# Editing a minibinder against a secreted Xanthomonadales protein

Target, a secreted protein from Xanthomonadales (possibly one domain): MFRRFIAVLAVLLAVAGPAHADSHRTRYVDPYSYFTTDAQFEAWYSLRARLAVGFDDICGDTFCEGDFSNIAPLRFQCSVQAGNGRIGRCVWSFAASEEDIDPATGALEVRQPTWQCPIQLGPHTTIDELLAALAGDDPLQTALPGTASSIYDSLGHCL

Starting binder: NKKKEEELKKVIEEYERNMKHLYKLASEYPNLLSEEDKKELALDFFFAPKVMGKKVEKILKED

Nothing was measured: all structures and effects on binding were predicted by a model.

## Mutant 1

Once p.Asp44His and p.Phe47Tyr were in the binder's second helix, predicted affinity was far lower. Asp44 had formed salt bridges with target Arg48 and Arg75 and a hydrogen bond with target Tyr32; histidine, lacking the negative charge, kept none of these. Tyr47 also lost contact with Tyr32. The starting design remained the current lead.

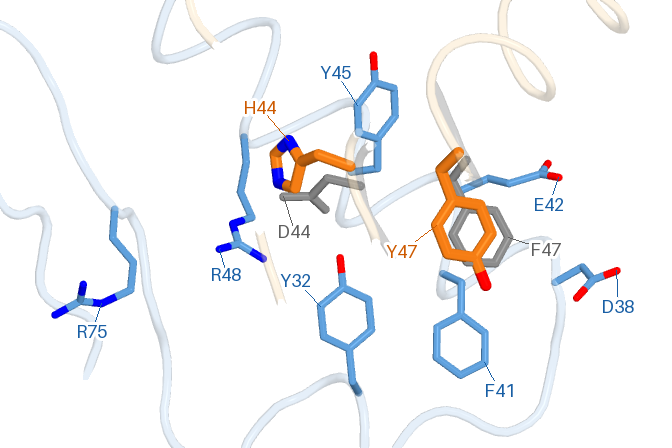
Binder edits p.Asp44His and p.Phe47Tyr (old side chains gray, new orange) with target Tyr32, Tyr45, Arg48 and Arg75 (blue). Only one of the repeated predictions is pictured each time, with dashes for its possible hydrogen bonds; the discussion ignores those that don't recur across predictions.

## Mutant 2

For p.Arg17Glu with p.Leu25Arg, both in helix 1, computed affinity fell far below the current lead's. Reversing the charge at 17 removed salt bridges to target Asp56 and Asp57, while Arg25 brought positive charge near target Arg48. Repulsion at either site could explain the loss.

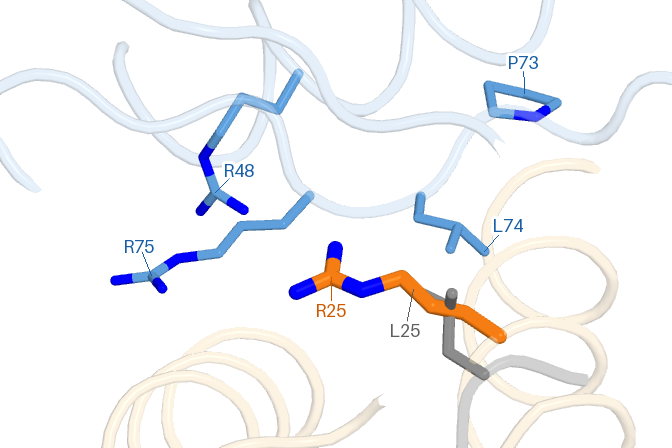
Edit p.Leu25Arg with target Arg48 and Leu74.

## Mutant 3

With p.Leu22Asn (helix 1) and p.Glu40Asp (helix 2) applied, predicted binding was roughly maintained. Binder residue 22 only grazed the target. The shorter Asp40 lost the salt bridge to target Arg75 but still reached target Tyr32 and Gln77, suggesting that bridge was dispensable. Neither edit was kept.

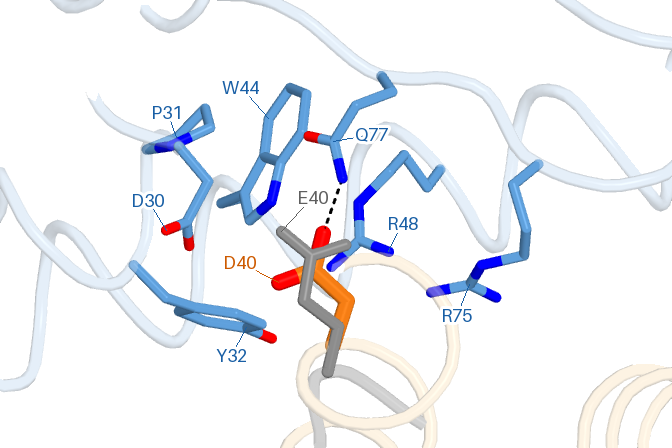
Edit p.Glu40Asp with target Tyr32, Arg75 and Gln77.

## Mutant 4

The model suggested that p.Arg17Ser with p.Lys50Pro greatly weakened binding. No reliable complex emerged. The edits removed positive charges that had paired with target Asp56 and Asp57 (binder Arg17) and Asp38 (binder Lys50), and proline may have distorted helix 2.

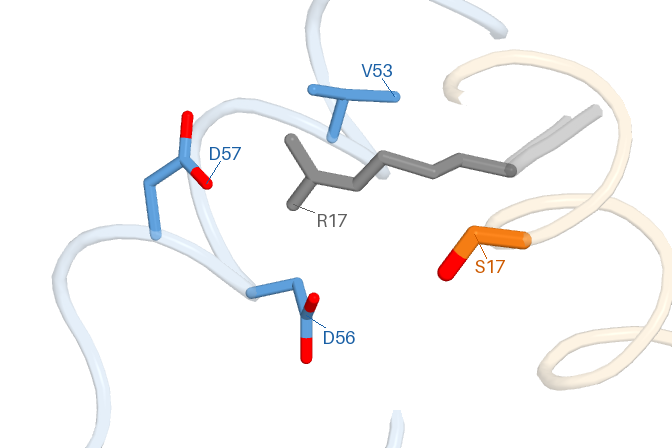
Edit p.Arg17Ser, overlaid on the earlier pose, with target Val53, Asp56 and Asp57.

## Mutant 5

Once p.Leu33Glu and p.Asp44Glu were introduced, expected affinity was much lower. The binder's placement became uncertain. Its loop residue Leu33 had rested against target Arg75. Glu44 preserved the negative charge, so either its extra length or the loss of that leucine may have mattered.

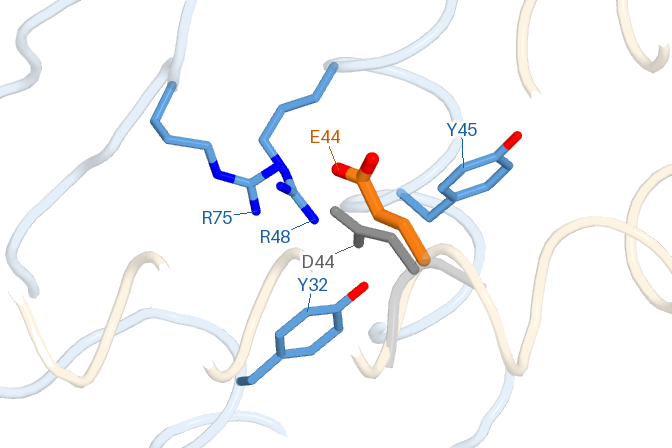
Edit p.Asp44Glu, overlaid on the earlier pose, with target Arg48 and Arg75.

## Mutant 6

The mutant carrying p.Leu32Tyr and p.Val51Thr had far lower predicted affinity than the current lead. It could not be placed reliably. Binder Leu32, in helix 1, had touched target Leu74 and Thr114; Val51, in helix 2, had touched target Glu42 and Tyr45. Added bulk or polarity may have spoiled these fits.

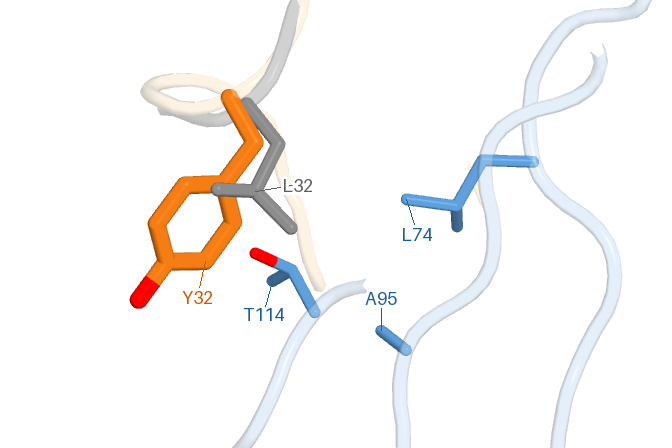
Edit p.Leu32Tyr, overlaid on the earlier pose, with target Leu74 and Thr114.

## Mutant 7

With p.Lys24Arg and p.Asp44Ser applied, modelled binding was sharply reduced. Binder residue 24, in helix 1, only brushed target Ala72 in either form. Ser44 was the likelier cause: it still touched target Tyr45 but lost aspartate's polar bonds. New salt bridges from binder Asp37 and Glu40 apparently did not compensate.

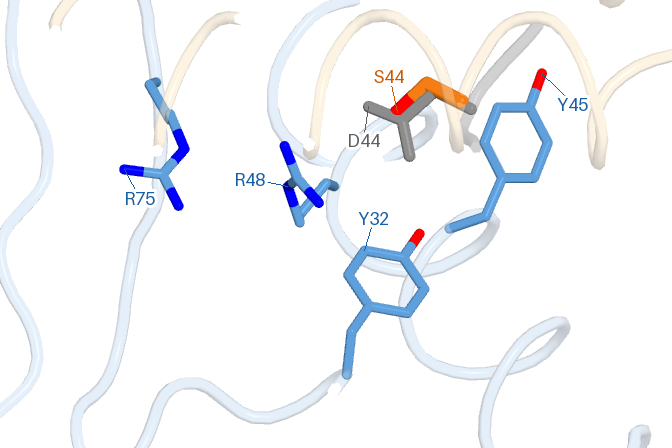
Edit p.Asp44Ser with target Tyr32, Tyr45, Arg48 and Arg75.

## Mutant 8

The prediction was that p.Tyr29Leu with p.Ala48Leu weakened binding. In helix 1, binder Tyr29 had covered target Ala72, Leu74 and Ala95, a nonpolar patch that the smaller leucine scarcely reached. In helix 2, Leu48 met target Ala49 instead of Tyr45.

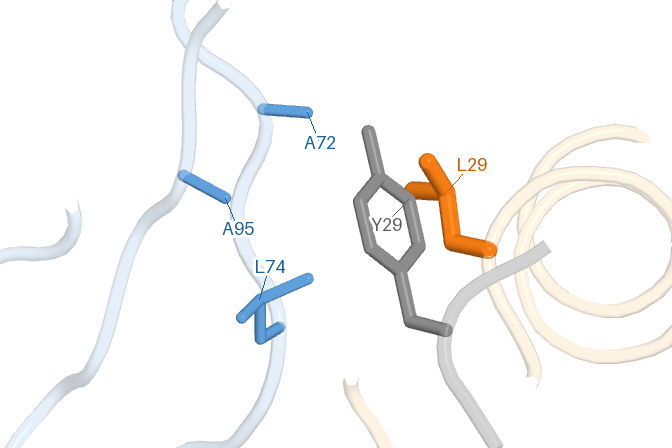
Edit p.Tyr29Leu with target Ala72, Leu74 and Ala95.

## Mutant 9

Once p.His21Phe (helix 1) and p.Lys54Leu (helix 2) were in place, computed affinity was far lower. Phe21 preserved histidine's contacts with target Ala52 and Pro73, although it could not hydrogen-bond. The clearer loss was the salt bridge from binder Lys54 to target Glu42.

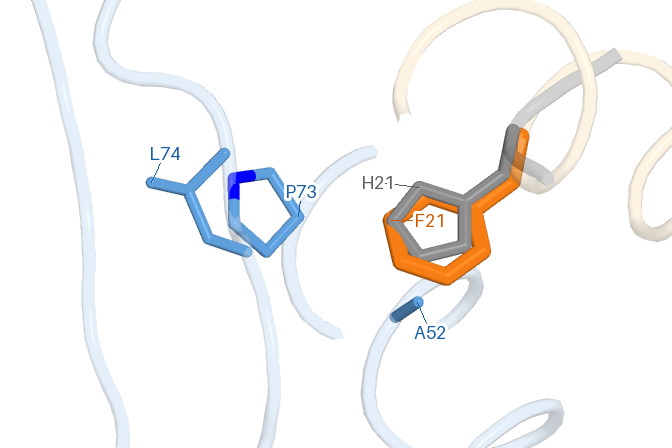
Edit p.His21Phe with target Ala52 and Pro73.

## Mutant 10

For p.Leu22Ile with p.Phe47Asn, predicted affinity was far below the current lead's. Binder Phe47 had nestled among target Tyr32, Phe41, Glu42 and Tyr45; the small, polar asparagine reached only Tyr45. Since Leu22 had been peripheral, the missing ring probably mattered more.

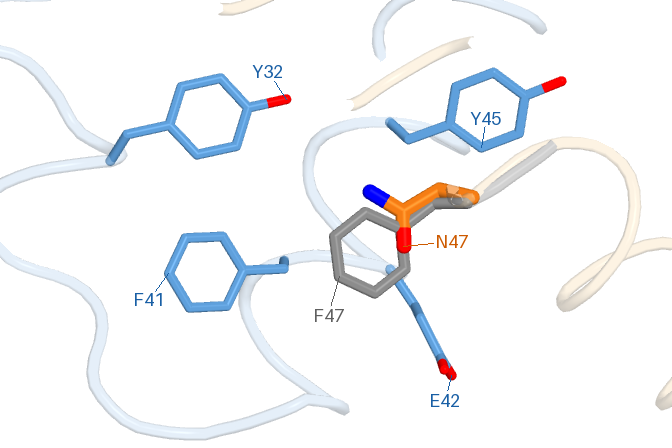
Edit p.Phe47Asn, with the old binder overlaid on the new pose, beside target Tyr32, Phe41 and Tyr45.

## Mutant 11

With p.Ala42Glu and p.Leu43Ile applied in helix 2, predicted binding was enhanced. Binder residue 42 made no lasting target contact in either form. Ile43 kept leucine's contact with target Tyr32 and also reached target Phe41, perhaps because its branching suited these rings. This mutant became the current lead.

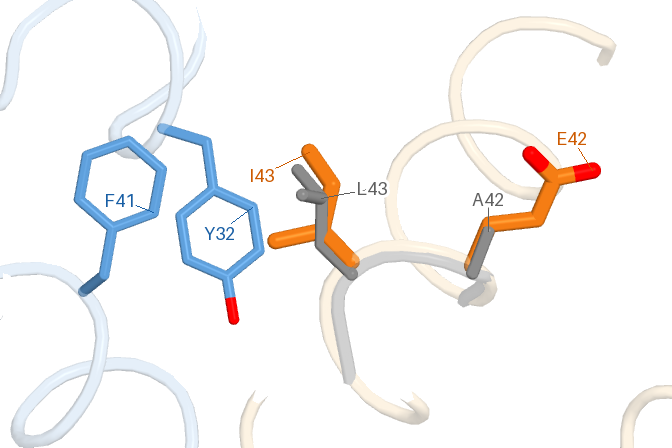
Edits p.Leu43Ile and p.Ala42Glu with target Tyr32 and Phe41.

## Mutant 12

The model indicated that p.His21Met with p.Glu40Trp weakened binding considerably. Met21 exchanged contact with target Pro73 for Asp56. Trp40 lost the salt bridge to target Arg75 and the hydrogen bond to target Gln77. Asp40 had preserved the latter, hinting that an acid suited this site.

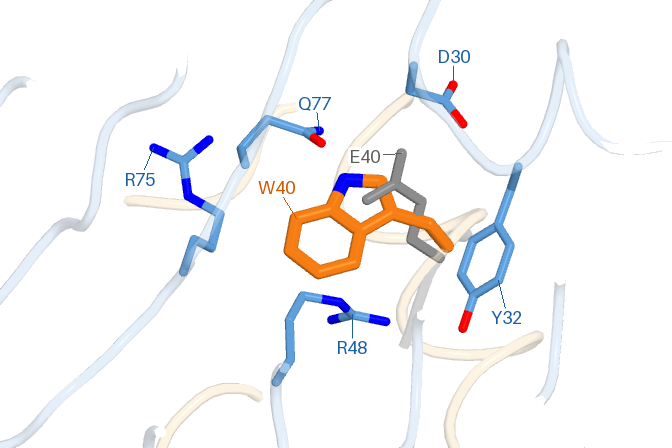
Edit p.Glu40Trp with target Tyr32, Arg75 and Gln77.

## Mutant 13

Once p.Arg17Lys and p.Leu25Val were introduced, expected affinity was essentially unchanged. Val25 still touched target Leu74. Lys17 stayed against target Val53 but lost the salt bridges, so positive charge near the target's aspartates may have sufficed. Neither edit was carried forward.

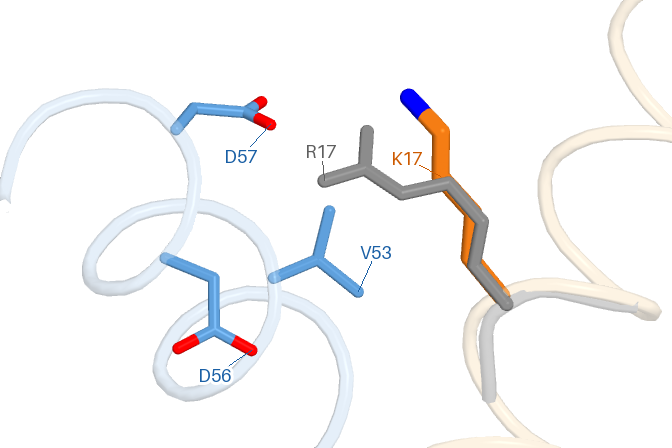
Edit p.Arg17Lys with target Val53, Asp56 and Asp57.

## Mutant 14

The mutant with p.Asp37Ser and p.Asp44Phe had much lower computed affinity than the current lead. Its binding position was unresolved. Both helix 2 aspartates had contacted target Arg75, and removing them plausibly left this positive region poorly matched.

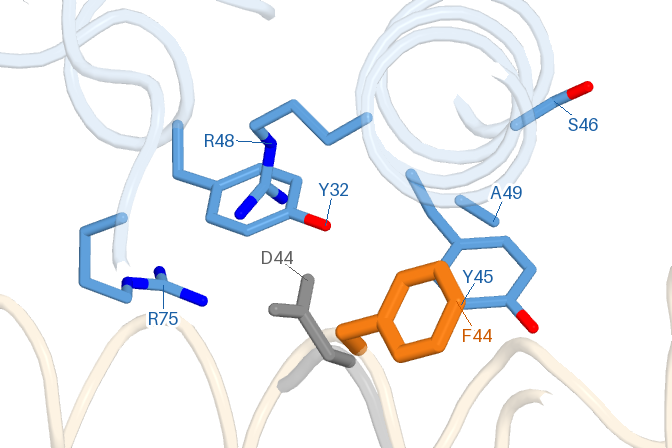
Edit p.Asp44Phe, overlaid on the earlier pose, with target Tyr45, Arg48 and Arg75.

## Mutant 15

With p.Leu22Phe and p.Phe47His applied, modelled binding was greatly reduced. Phe22 settled against target Tyr45 and Ala49, but the smaller, more polar His47 kept target Phe41 while losing Glu42. Binder Arg17 also lost its bridge to target Asp56. Extra contact at 22 apparently could not offset these losses.

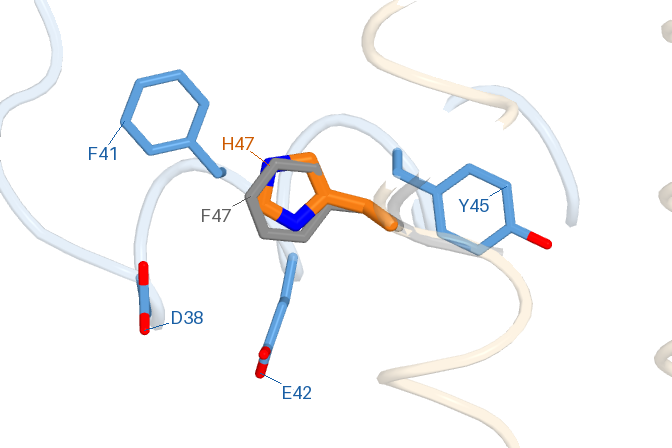
Edit p.Phe47His with target Phe41 and Glu42.

## Mutant 16

The prediction was that p.Asn18Ser with p.Tyr23Lys, both in helix 1, strengthened binding. Ser18 kept asparagine's hydrogen bond to target Tyr45 but no longer touched target Ala49, and binder residue 23 had no persistent target contact before or after. The contacts did not explain the gain. This mutant became the current lead.

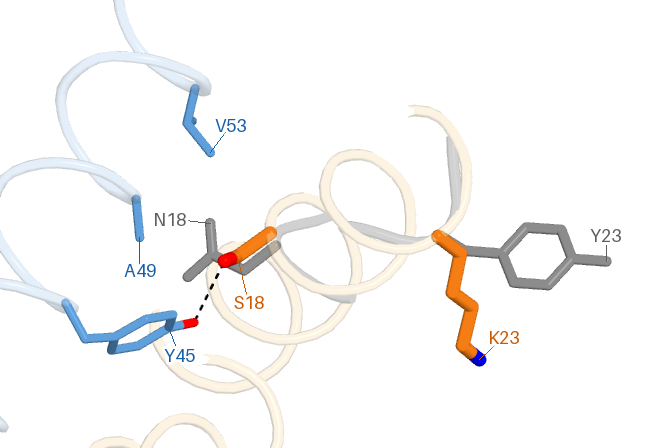
Edits p.Asn18Ser and p.Tyr23Lys with target Tyr45 and Ala49.

## Mutant 17

Once p.Arg17Gln and p.Leu41Tyr were in the sequence, predicted affinity was far lower. Neutral Gln17 lost the bridges to target Asp56 and Asp57 and a hydrogen bond to the target's Val53 backbone. In helix 2, Tyr41 touched target Arg75 as leucine had. Given the tolerance for Lys17, lost charge was a plausible cause.

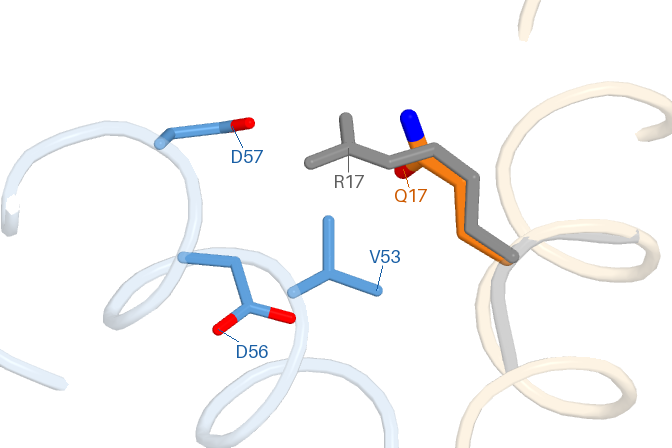
Edit p.Arg17Gln with target Val53, Asp56 and Asp57.

## Mutant 18

For p.His21Leu with p.Ile43Glu, computed affinity fell far below the current lead's. No dependable arrangement was found. Leucine removed the ring that had lain against target Ala52 and Pro73, and glutamate put a charge where isoleucine had met target Tyr32 and Phe41. Either could have been responsible.

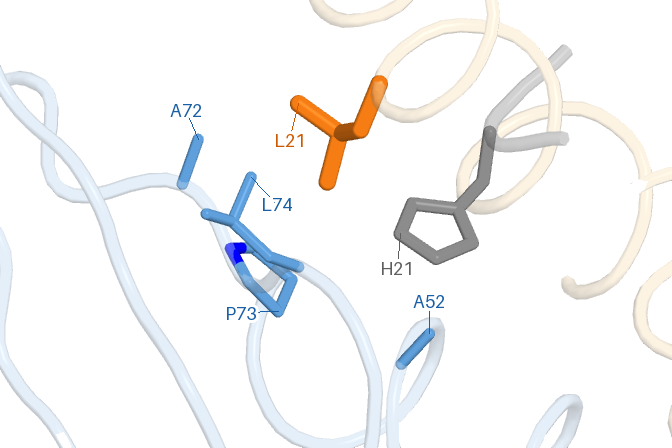
Edit p.His21Leu, overlaid on the earlier pose, with target Ala52 and Pro73.

## The final design and the target's preferences

Mutant 16 was best overall, with a confidently modelled interface and far better predicted binding than the start. It carried p.Asn18Ser, p.Tyr23Lys, p.Ala42Glu and p.Leu43Ile.

Final binder: NKKKEEELKKVIEEYERSMKHLKKLASEYPNLLSEEDKKELEIDFFFAPKVMGKKVEKILKED

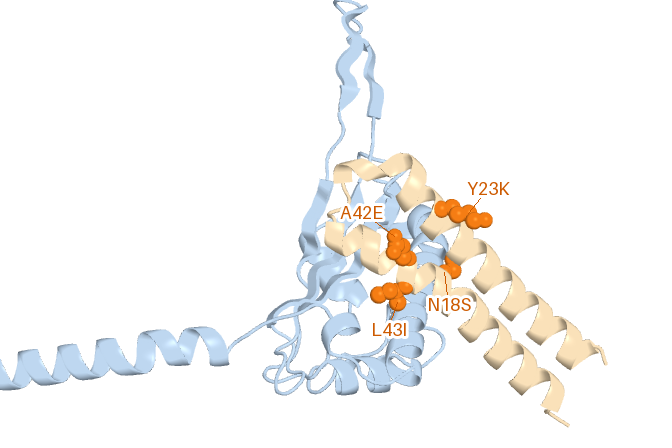
The final complex, with the target pale blue, the binder pale orange and side chains differing from the start as orange spheres.

Because edits came in pairs, individual preferences remained inferences. The predictions favored complementary charges: binder Asp44 against target Arg48 and Arg75, Arg or Lys at 17 near target Asp56 and Asp57, Glu or Asp at 40 near target Gln77, and Lys54 against target Glu42.

They also favored close packing: binder Phe47 and Ile43 against target Phe41 and its neighbors, His21 against target Ala52 and Pro73, and Leu or Val at 25, Tyr29 and Leu32 around target Leu74. Binder Ser18 supplied a hydrogen bond to target Tyr45.

The changes to avoid, by these predictions, were replacing binder Asp44 (even with glutamate), His21 or Phe47, removing the positive charge at 17, and putting charges at the nonpolar positions 25 and 43.